Tuning a nanobody against a YybH family protein

The target is a YybH family protein from Actinomycetes, possibly a single domain of it: MLDTVYEPEAVFVRRDGVRVSGAERRAANAGILALGRPIEVTPRQVHVAGDLALLIVDWSIEGHLAATATDVAKRGEDGLWRYVIDNPFGIDAP

The starting nanobody, numbered sequentially along its chain, is: DVQLVESGGGLVQPGGSLRLSCAASESIVGTATLAWYRQGPGEQRELVAVIFSGGNINYADSVKGRFTISRDNAKNMVYLLMSNLRPEDTAVYYCNRQQRPPWGQGTQVTVSS

In silico complex, binder last:
Amino acid sequence: MLDTVYEPEAVFVRRDGVRVSGAERRAANAGILALGRPIEVTPRQVHVAGDLALLIVDWSIEGHLAATATDVAKRGEDGLWRYVIDNPFGIDAP
Amino acid sequence: DVQLVESGGGLVQPGGSLRLSCAASESIVGTATLAWYRQGPGEQRELVAVIFSGGNINYADSVKGRFTISRDNAKNMVYLLMSNLRPEDTAVYYCNRQQRPPWGQGTQVTVSS
């Protein structure tokens, strides 16, 4: 299971292409968790340059939806990686 | 607009096989995540099989070992080979990108004992 920790200013790209952050991002995440369905995550590529990581990740929600995400994470001074861009539909977003 | 057209459904006895086809109107099969969904009578549409843009494949537990998704990028086609069919596989089958409207008309598969 992928651990996800978000930077406070992290951007989430919705399926309709609208970028959201803050409270709207948290609401979008909560909606997915409320489905209560298993999520499979398979990293396809991870590219690290210093404190930045580009992630290409295949994911699926059992019986519901599958897509390939293109995400960016940043390593903080505490050594923990956090998402700065969460783009779950990748280049297929409108 | 990319259009996805399903075909290949039919009536089949339990234990039988069918191959469904999905024709895309544009050259997207090698670069998009494409999936088969199905909707049985009175049921919600469910994801059955997916082929990710990078070539990885996942199946719903109910069809693992019986169904095979594949693609032919040159022909811009995605296929679903269904083997050892059961009455509970009866549904309209749809090919779609990430549950994006519009959905096609689908293709009916009926497994009748």
């Amino acid at each position: 299971m992928l651990d996800t920790v978000y930077e406070p200013e992290a951007v989430f790209v919705r399926r309709d292409g609208v970028r959201v952050s803050g409270a709207e991002r948290r609401a979008a995440n909560a909606g997915i968790l409320a489905l209560g369905r298993p999520i499979e995550v398979t990293p396809r590529q991870v590219h690290v340059a210093g404190d930045l990581a580009l992630l290409i990740v295949d994911w699926s929600i059992e019986g519901h939806l599958a897509a390939t995400a293109t995400d960016v994470a940043k390593r903080g001074e505490d050594g923990l990686w956090r998402y700065v861009i969460d783009n779950p539909f990748g280049i297929d977003a409108p | 607009d990319v259009q996805l057209v399903e075909s290949g459904g039919g009536l089949v006895q339990p234990g039988g096989s069918l191959r469904l086809s999905c024709a895309a109107s544009e050259s997207i099969v090698g670069t998009a995540t494409l999936a088969w969904y199905r909707q049985g009578p009175g049921e919600q549409r469910e994801l059955v099989a997916v082929i990710f843009s990078g070539g990885n494949i996942n199946y719903a537990d109910s069809v693992k070992g019986r169904f095979t998704i594949s693609r032919d990028n040159a022909k811009n086609m995605v296929y679903l080979l269904m083997s050892n069919l059961r009455p509970e596989d009866t549904a309209v089958y749809y090919c779609n990108r990430q549950q994006r409207p519009p959905w096609g008309q689908g293709t009916q598969v009926t497994v009748s004992s």

All structures and binding effects here are predicted by computation, and none is measured.

Is the Val50 to Ile variant a stronger binder than the starting design? No, it is predicted to be weaker. Val50, in the binder's CDR2, rests against the target's Ala66. Isoleucine adds just one carbon, yet the variant has no reliable pose, which suggests little spare room here.

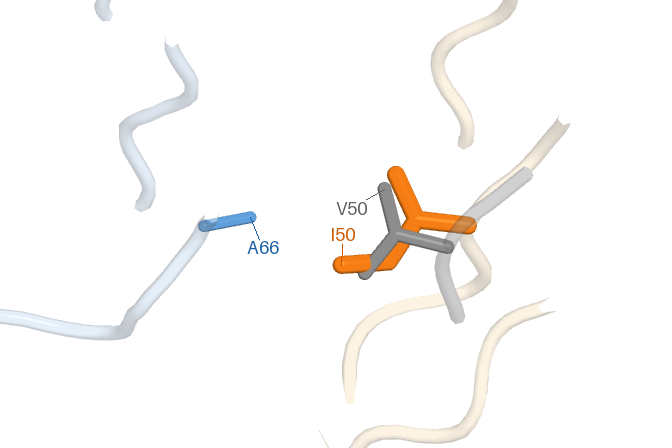
Val50 to Ile beside the target's Ala66, with the old side chain gray, the new one orange and target residues blue. Throughout, dashed lines are the polar contacts of just the one model drawn; some don't hold up in repeat predictions, and the text doesn't count them.

Would you expect Gln99 to Phe to help this binder engage the target? No, it is expected to hinder engagement. In CDR3, Gln99 hydrogen-bonds to the backbone of the target's His64 and lies against His64 and Leu65. The variant cannot be placed with confidence, but a phenyl ring has no polar tip to offer that backbone, which may explain the loss.

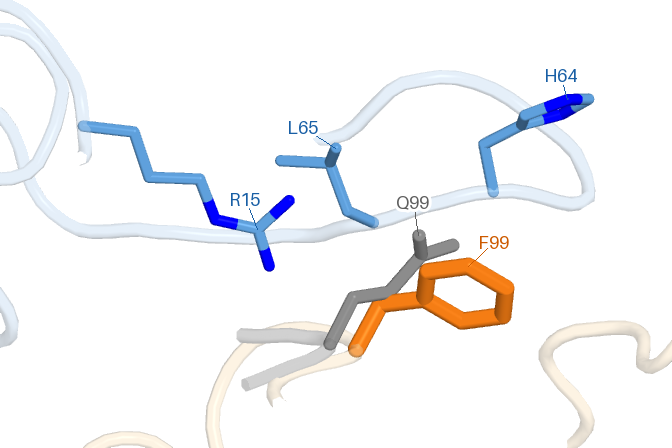
Gln99 to Phe with the target's Arg15, His64 and Leu65.

Would you expect Phe52 to Asn plus Gln98 to Trp to destabilise the complex? Yes, the model finds it less stable. CDR2's Phe52 covers the target's Asp58, Trp59, Ala66 and Ala67, while CDR3's Gln98 hydrogen-bonds to the target's Arg15 and Asp92 and touches Ala67 and Phe89. No dependable pose emerges, and either the lost ring or the added bulk could be responsible.

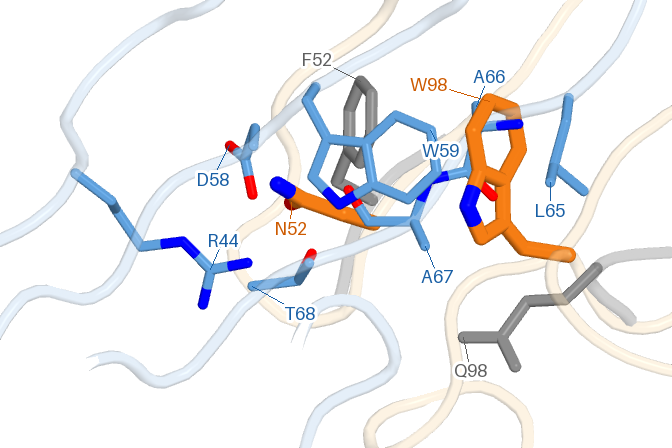
Phe52 to Asn and Gln98 to Trp, overlaid on the earlier pose, near the target's Trp59, Ala66 and Ala67.

Is the variant with Phe52 to Pro and Arg100 to Gly a stronger binder than the running best, still the starting design? No, its predicted binding is weaker. Besides the ring at 52, it gives up a CDR3 arginine that bonds to the backbone of the target's Asp92 and leans on Pro94. Its placement is uncertain, and both replacements could also alter loop shape.

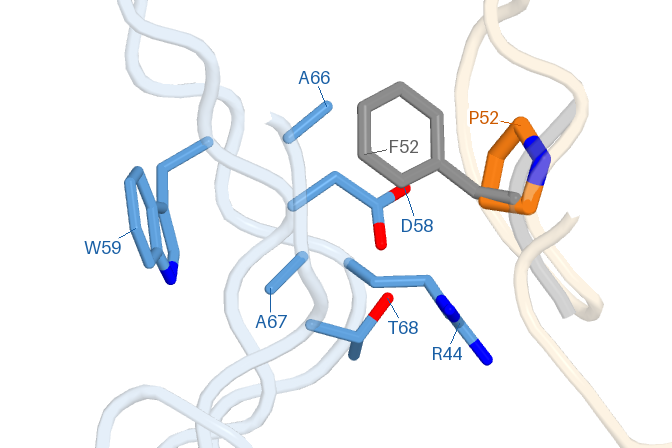
Phe52 to Pro, overlaid on the earlier pose, near the target's Asp58, Trp59, Ala66 and Ala67.

Would you expect Phe52 to Met, Ser53 to Thr and Asn58 to Arg to help engagement? No, together they are predicted to hinder it. In CDR2, Ser53 hydrogen-bonds to the target's Arg44, and Asn58 to its Glu40 and Ser60. Methionine stays hydrophobic and arginine could in principle pair with glutamate, but no trustworthy pose shows either working, and no single replacement can be blamed.

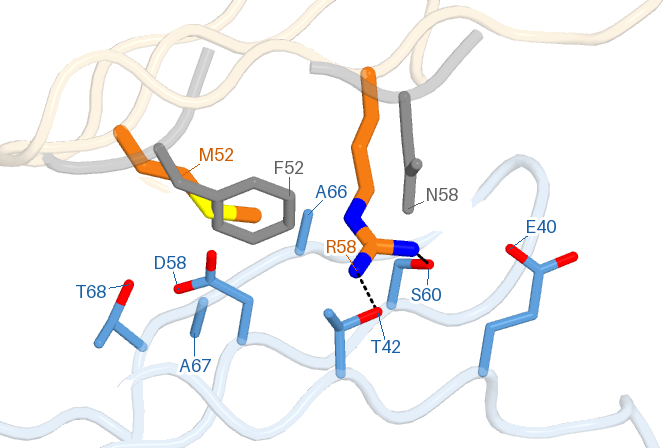
Phe52 to Met and Asn58 to Arg with the target's Glu40, Asp58, Ser60 and Ala66.

Would you expect Ala32 to Tyr to destabilise the complex? No, it is predicted to be far more stable, and this variant becomes the running best. In CDR1, alanine only grazes the target's Asp92, and tyrosine only grazes Ile91 and Asp92, so direct contact explains little. Elsewhere, the binder's Thr33 gains packing on the target's Ala66 and its Arg97 bonds to the Asp92 backbone, while its Gln98 leaves Ala67. Tyrosine may act by settling the neighbouring loops.

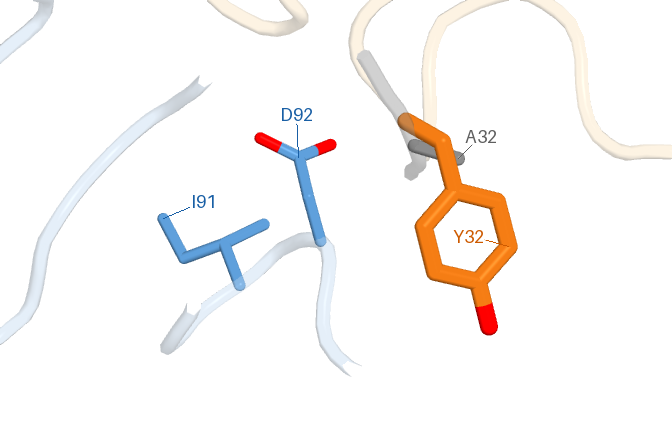
Ala32 to Tyr beside the target's Ile91 and Asp92.

Is the variant with Thr31 to Lys, Thr33 to Gly and Phe52 to Pro a stronger binder than the running best? No, it is predicted to be much weaker. CDR1's Thr31 hardly reaches the target's Ile91, but Thr33 now sits on the target's Ala66 and Ala67 and hydrogen-bonds to Asp92. The variant finds no convincing pose, plausibly because the side chains at 33 and 52 that cover those alanines go together.

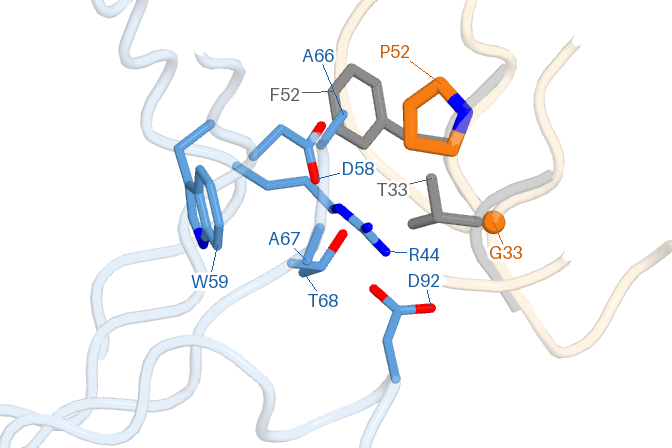
Thr33 to Gly and Phe52 to Pro, overlaid on the earlier pose, with the target's Trp59, Ala66, Ala67 and Asp92.

Would you expect Gln98 to Val, Gln99 to Lys and Arg100 to Ile to help engagement? Yes, this CDR3 is predicted to help, and it is carried forward. Val98 drops a hydrogen bond to the target's Asp92 but packs against Phe89 and Asp92. Lys99 keeps glutamine's contacts and adds bonds to the target's His64 and, through its backbone, Arg15. Ile100 rests on the target's Pro94 as arginine did, a natural match for that nonpolar ring. The binder's Thr33 loses Ala66 and its Asn58 loses Glu40, but the set wins overall, with credit undivided.

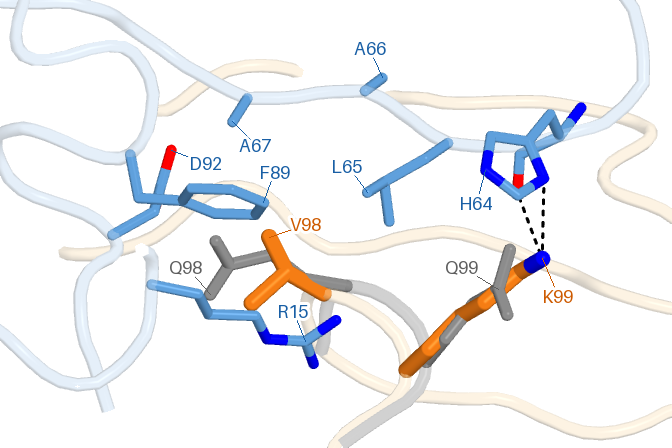
Gln98 to Val and Gln99 to Lys with the target's Arg15, His64, Leu65, Phe89 and Asp92.

Would you expect Tyr59 to Ser plus Val98 to Ser to destabilise the complex? No, the model finds it more stable, and both join the running best. In CDR2, Tyr59 only brushes the target's Glu62, and serine makes no lasting contact. Ser98 trades valine's packing for a hydrogen bond to the backbone of the target's Ala66, keeping its own backbone bond to Arg15. The binder's Asn58 regains the target's Glu40, and its Asp61 settles against Glu62. A small hydroxyl seems to suit 98, though this step cannot separate the replacements.

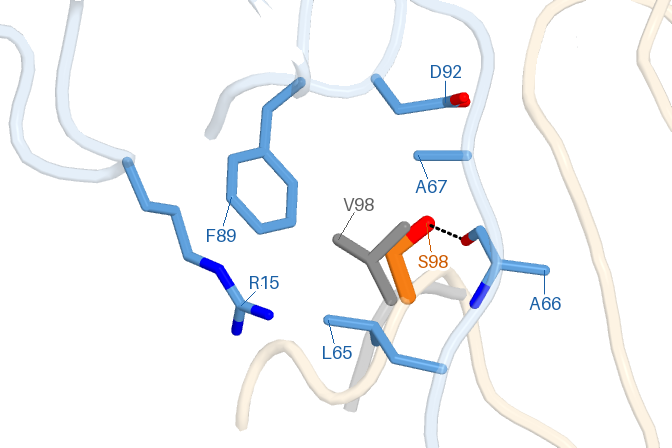
Val98 to Ser with the target's Arg15, Ala66, Phe89 and Asp92.

Is the variant with Tyr32 to Phe and Gly54 to Tyr a stronger binder than the running best? No, it is computed to be weaker. Phe32 skims the target's Ile91 and Asp92 as tyrosine does, and Tyr54 in CDR2 packs against the target's Arg44, which glycine scarcely reaches. The contacts do not explain the decline; the lost hydroxyl or lost glycine flexibility might.

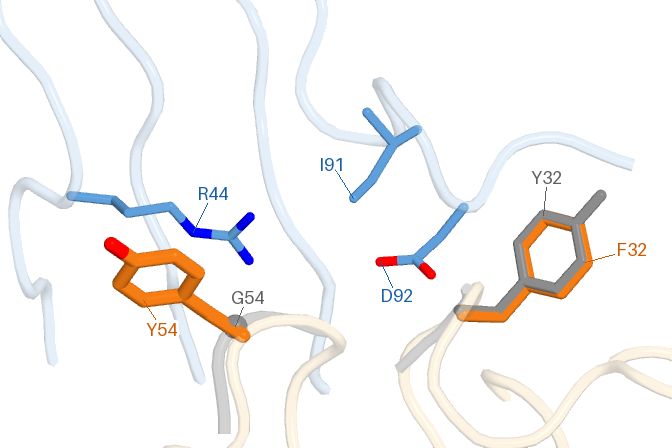
Tyr32 to Phe and Gly54 to Tyr with the target's Arg44, Ile91 and Asp92.

Would you expect Ser98 to Arg to help engagement? No, it is predicted to hinder it severely. Arginine keeps the backbone bond to the target's Arg15 but loses the bond to Ala66 and lies across Asp92 and Pro94, while the binder's Ile100 loses Pro94. The long side chain apparently crowds out its neighbour, and a nearby aspartate does not make up for that.

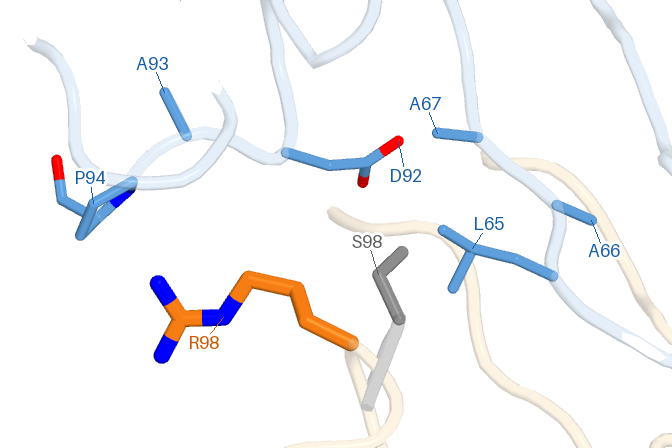
Ser98 to Arg with the target's Ala66, Asp92 and Pro94.

Would you expect Tyr32 to Gly, Thr33 to Asp and Asn58 to Ser to destabilise the complex? Yes, the predicted loss is large, and the pose is unresolved. Tyr32's ring is gone, an acid replaces the threonine that bonds to the target's acidic Asp92, and serine may be too short to reach the target's Glu40 and Ser60. Any of these could contribute.

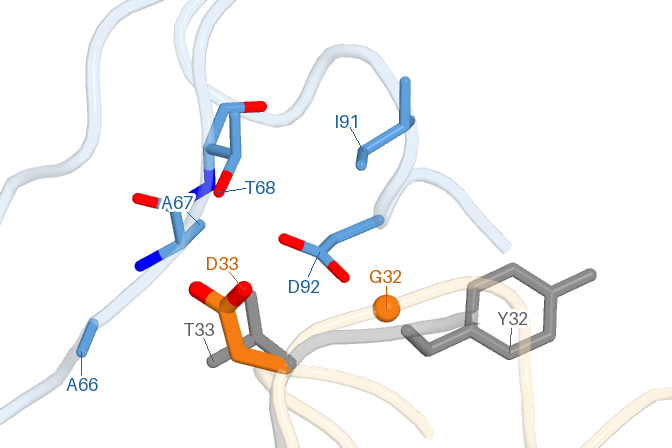
Tyr32 to Gly and Thr33 to Asp, overlaid on the earlier pose, with the target's Ala66, Ala67, Ile91 and Asp92.

Is the variant with Tyr32 to Arg and Ser98 to Thr a stronger binder than the running best? No, it is predicted to be about equivalent, and the running best stays. Arg32 gains a hydrogen bond to the backbone of the target's Ile91. Thr98 exchanges the bond to the target's Ala66 for packing on Ala67, Phe89 and Asp92. Both may be tolerated, or a gain may offset a loss.

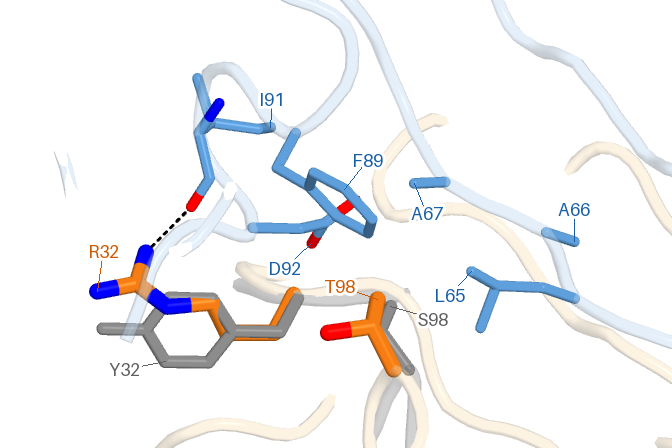
Tyr32 to Arg and Ser98 to Thr with the target's Ala66, Ala67, Phe89, Ile91 and Asp92.

Would you expect Ser98 to Gln plus Lys99 to Gly to help engagement? No, the model expects them to hinder it. Gln98 bonds to the backbone of the target's Asp92 instead of to Arg15 and Ala66. Gly99 gives up lysine's hold on the target's His64 and Leu65 and only just reaches Arg15. The binder's Ile100 also leaves Pro94, so CDR3 seems to loosen as a whole.

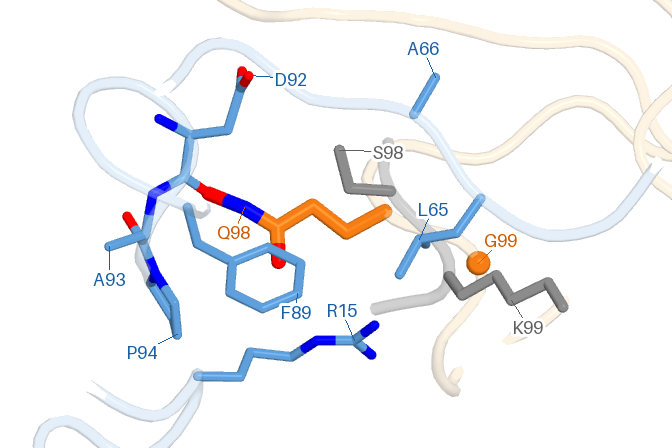
Ser98 to Gln and Lys99 to Gly with the target's Arg15, Leu65, Ala66, Asp92 and Pro94.

Would you expect Phe52 to Ser to destabilise the complex? Yes, it is predicted to be far less stable, with no reliable pose. This step changes position 52 alone, and tiny, polar serine presumably cannot cover the target's Asp58, Trp59, Ala66 and Ala67 as the ring does.

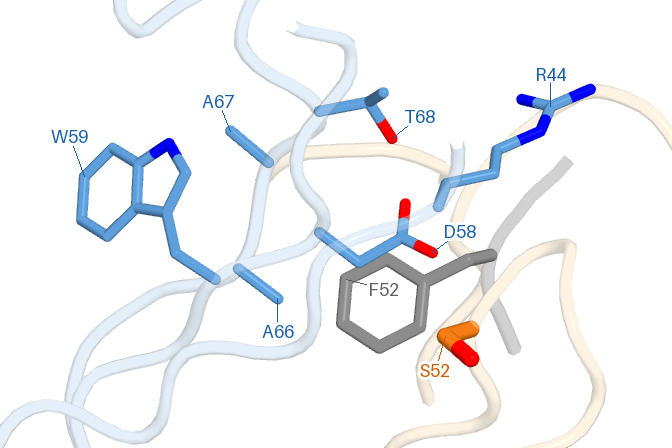
Phe52 to Ser with the target's Asp58, Trp59, Ala66 and Ala67.

Is the Thr33 to Asn variant a stronger binder than the running best? No, it is predicted to be weaker. Asparagine hydrogen-bonds to the target's Thr68 and Asp92, and the binder's Ser98 picks up Asp92 too. However, threonine's packing on the target's Ala66 and Ala67 disappears, as do bonds from the binder's Asn56 to the target's Asp58 and from its Arg97 to the Asp92 backbone. Threonine's mix of methyl and hydroxyl seems the better fit.

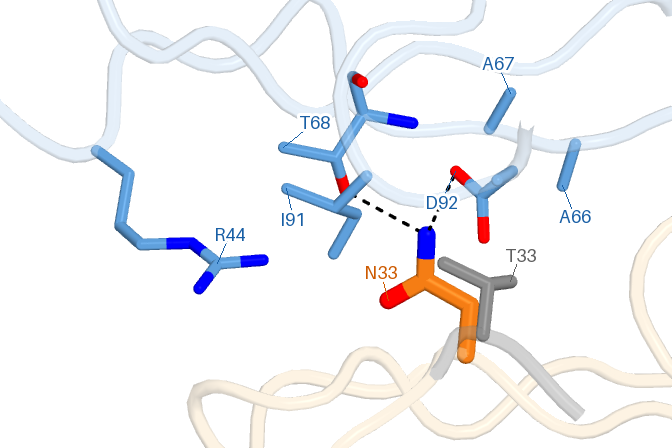
Thr33 to Asn with the target's Ala66, Ala67, Thr68 and Asp92.

Would you expect Phe52 to Gln to help engagement? No, it is predicted to hinder it greatly, and the variant cannot be confidently placed. Glutamine is longer than serine but still polar, so the patch around the target's Trp59, Ala66 and Ala67 probably needs a broad, flat, nonpolar face.

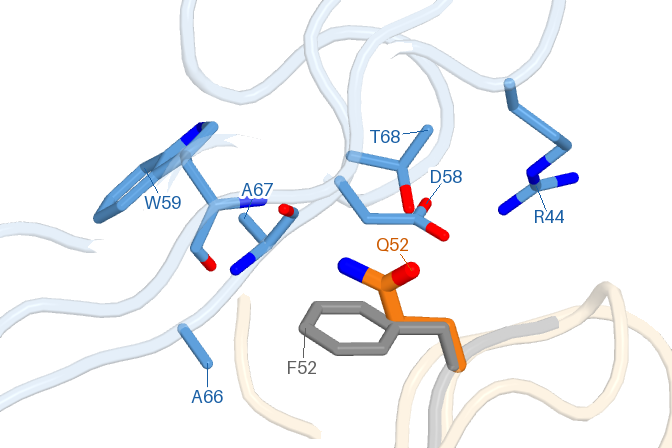
Phe52 to Gln, overlaid on the earlier pose, with the target's Asp58, Trp59, Ala66 and Ala67.

The best design overall carries Ala32 to Tyr, Tyr59 to Ser, Gln98 to Ser, Gln99 to Lys and Arg100 to Ile. It is predicted to bind far better than the start, with a confidently modelled interface: DVQLVESGGGLVQPGGSLRLSCAASESIVGTYTLAWYRQGPGEQRELVAVIFSGGNINSADSVKGRFTISRDNAKNMVYLLMSNLRPEDTAVYYCNRSKIPPWGQGTQVTVSS

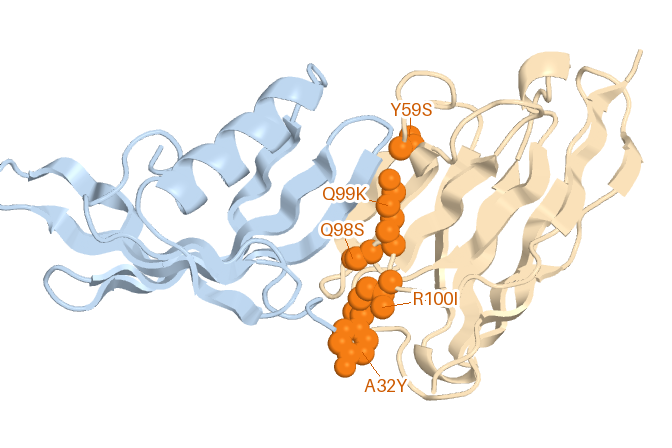
The final complex, with the target pale blue, the binder pale orange and side chains that differ from the start as orange spheres.

What does this target want from a binder? The predictions favor close cover of its strand residues Trp59, Ala66 and Ala67, supplied by phenylalanine at binder position 52, valine at 50 and threonine at 33, which also bonds to the target's Asp92. Around that core, the binder's Leu47 pairs backbones with the target's Gly63, while its Ser53, Asn56 and Asn58 offer short polar groups to the target's Arg44, Asp58, Glu40 and Ser60. Tyrosine at 32 gives a large predicted gain despite little direct contact, though arginine there does about as well when paired with Thr98.

In CDR3, the predictions favor Arg97 against the backbone of the target's Asp92 and Ala93, a small residue such as serine at 98, lysine at 99 for the target's His64 and Leu65, and isoleucine at 100 on its Pro94, though these replacements arrive in groups. They disfavor giving up Phe52, enlarging Val50 to isoleucine, and placing asparagine at 33, arginine at 98 or phenylalanine at 99. A new contact is not enough when it comes at the expense of those around it.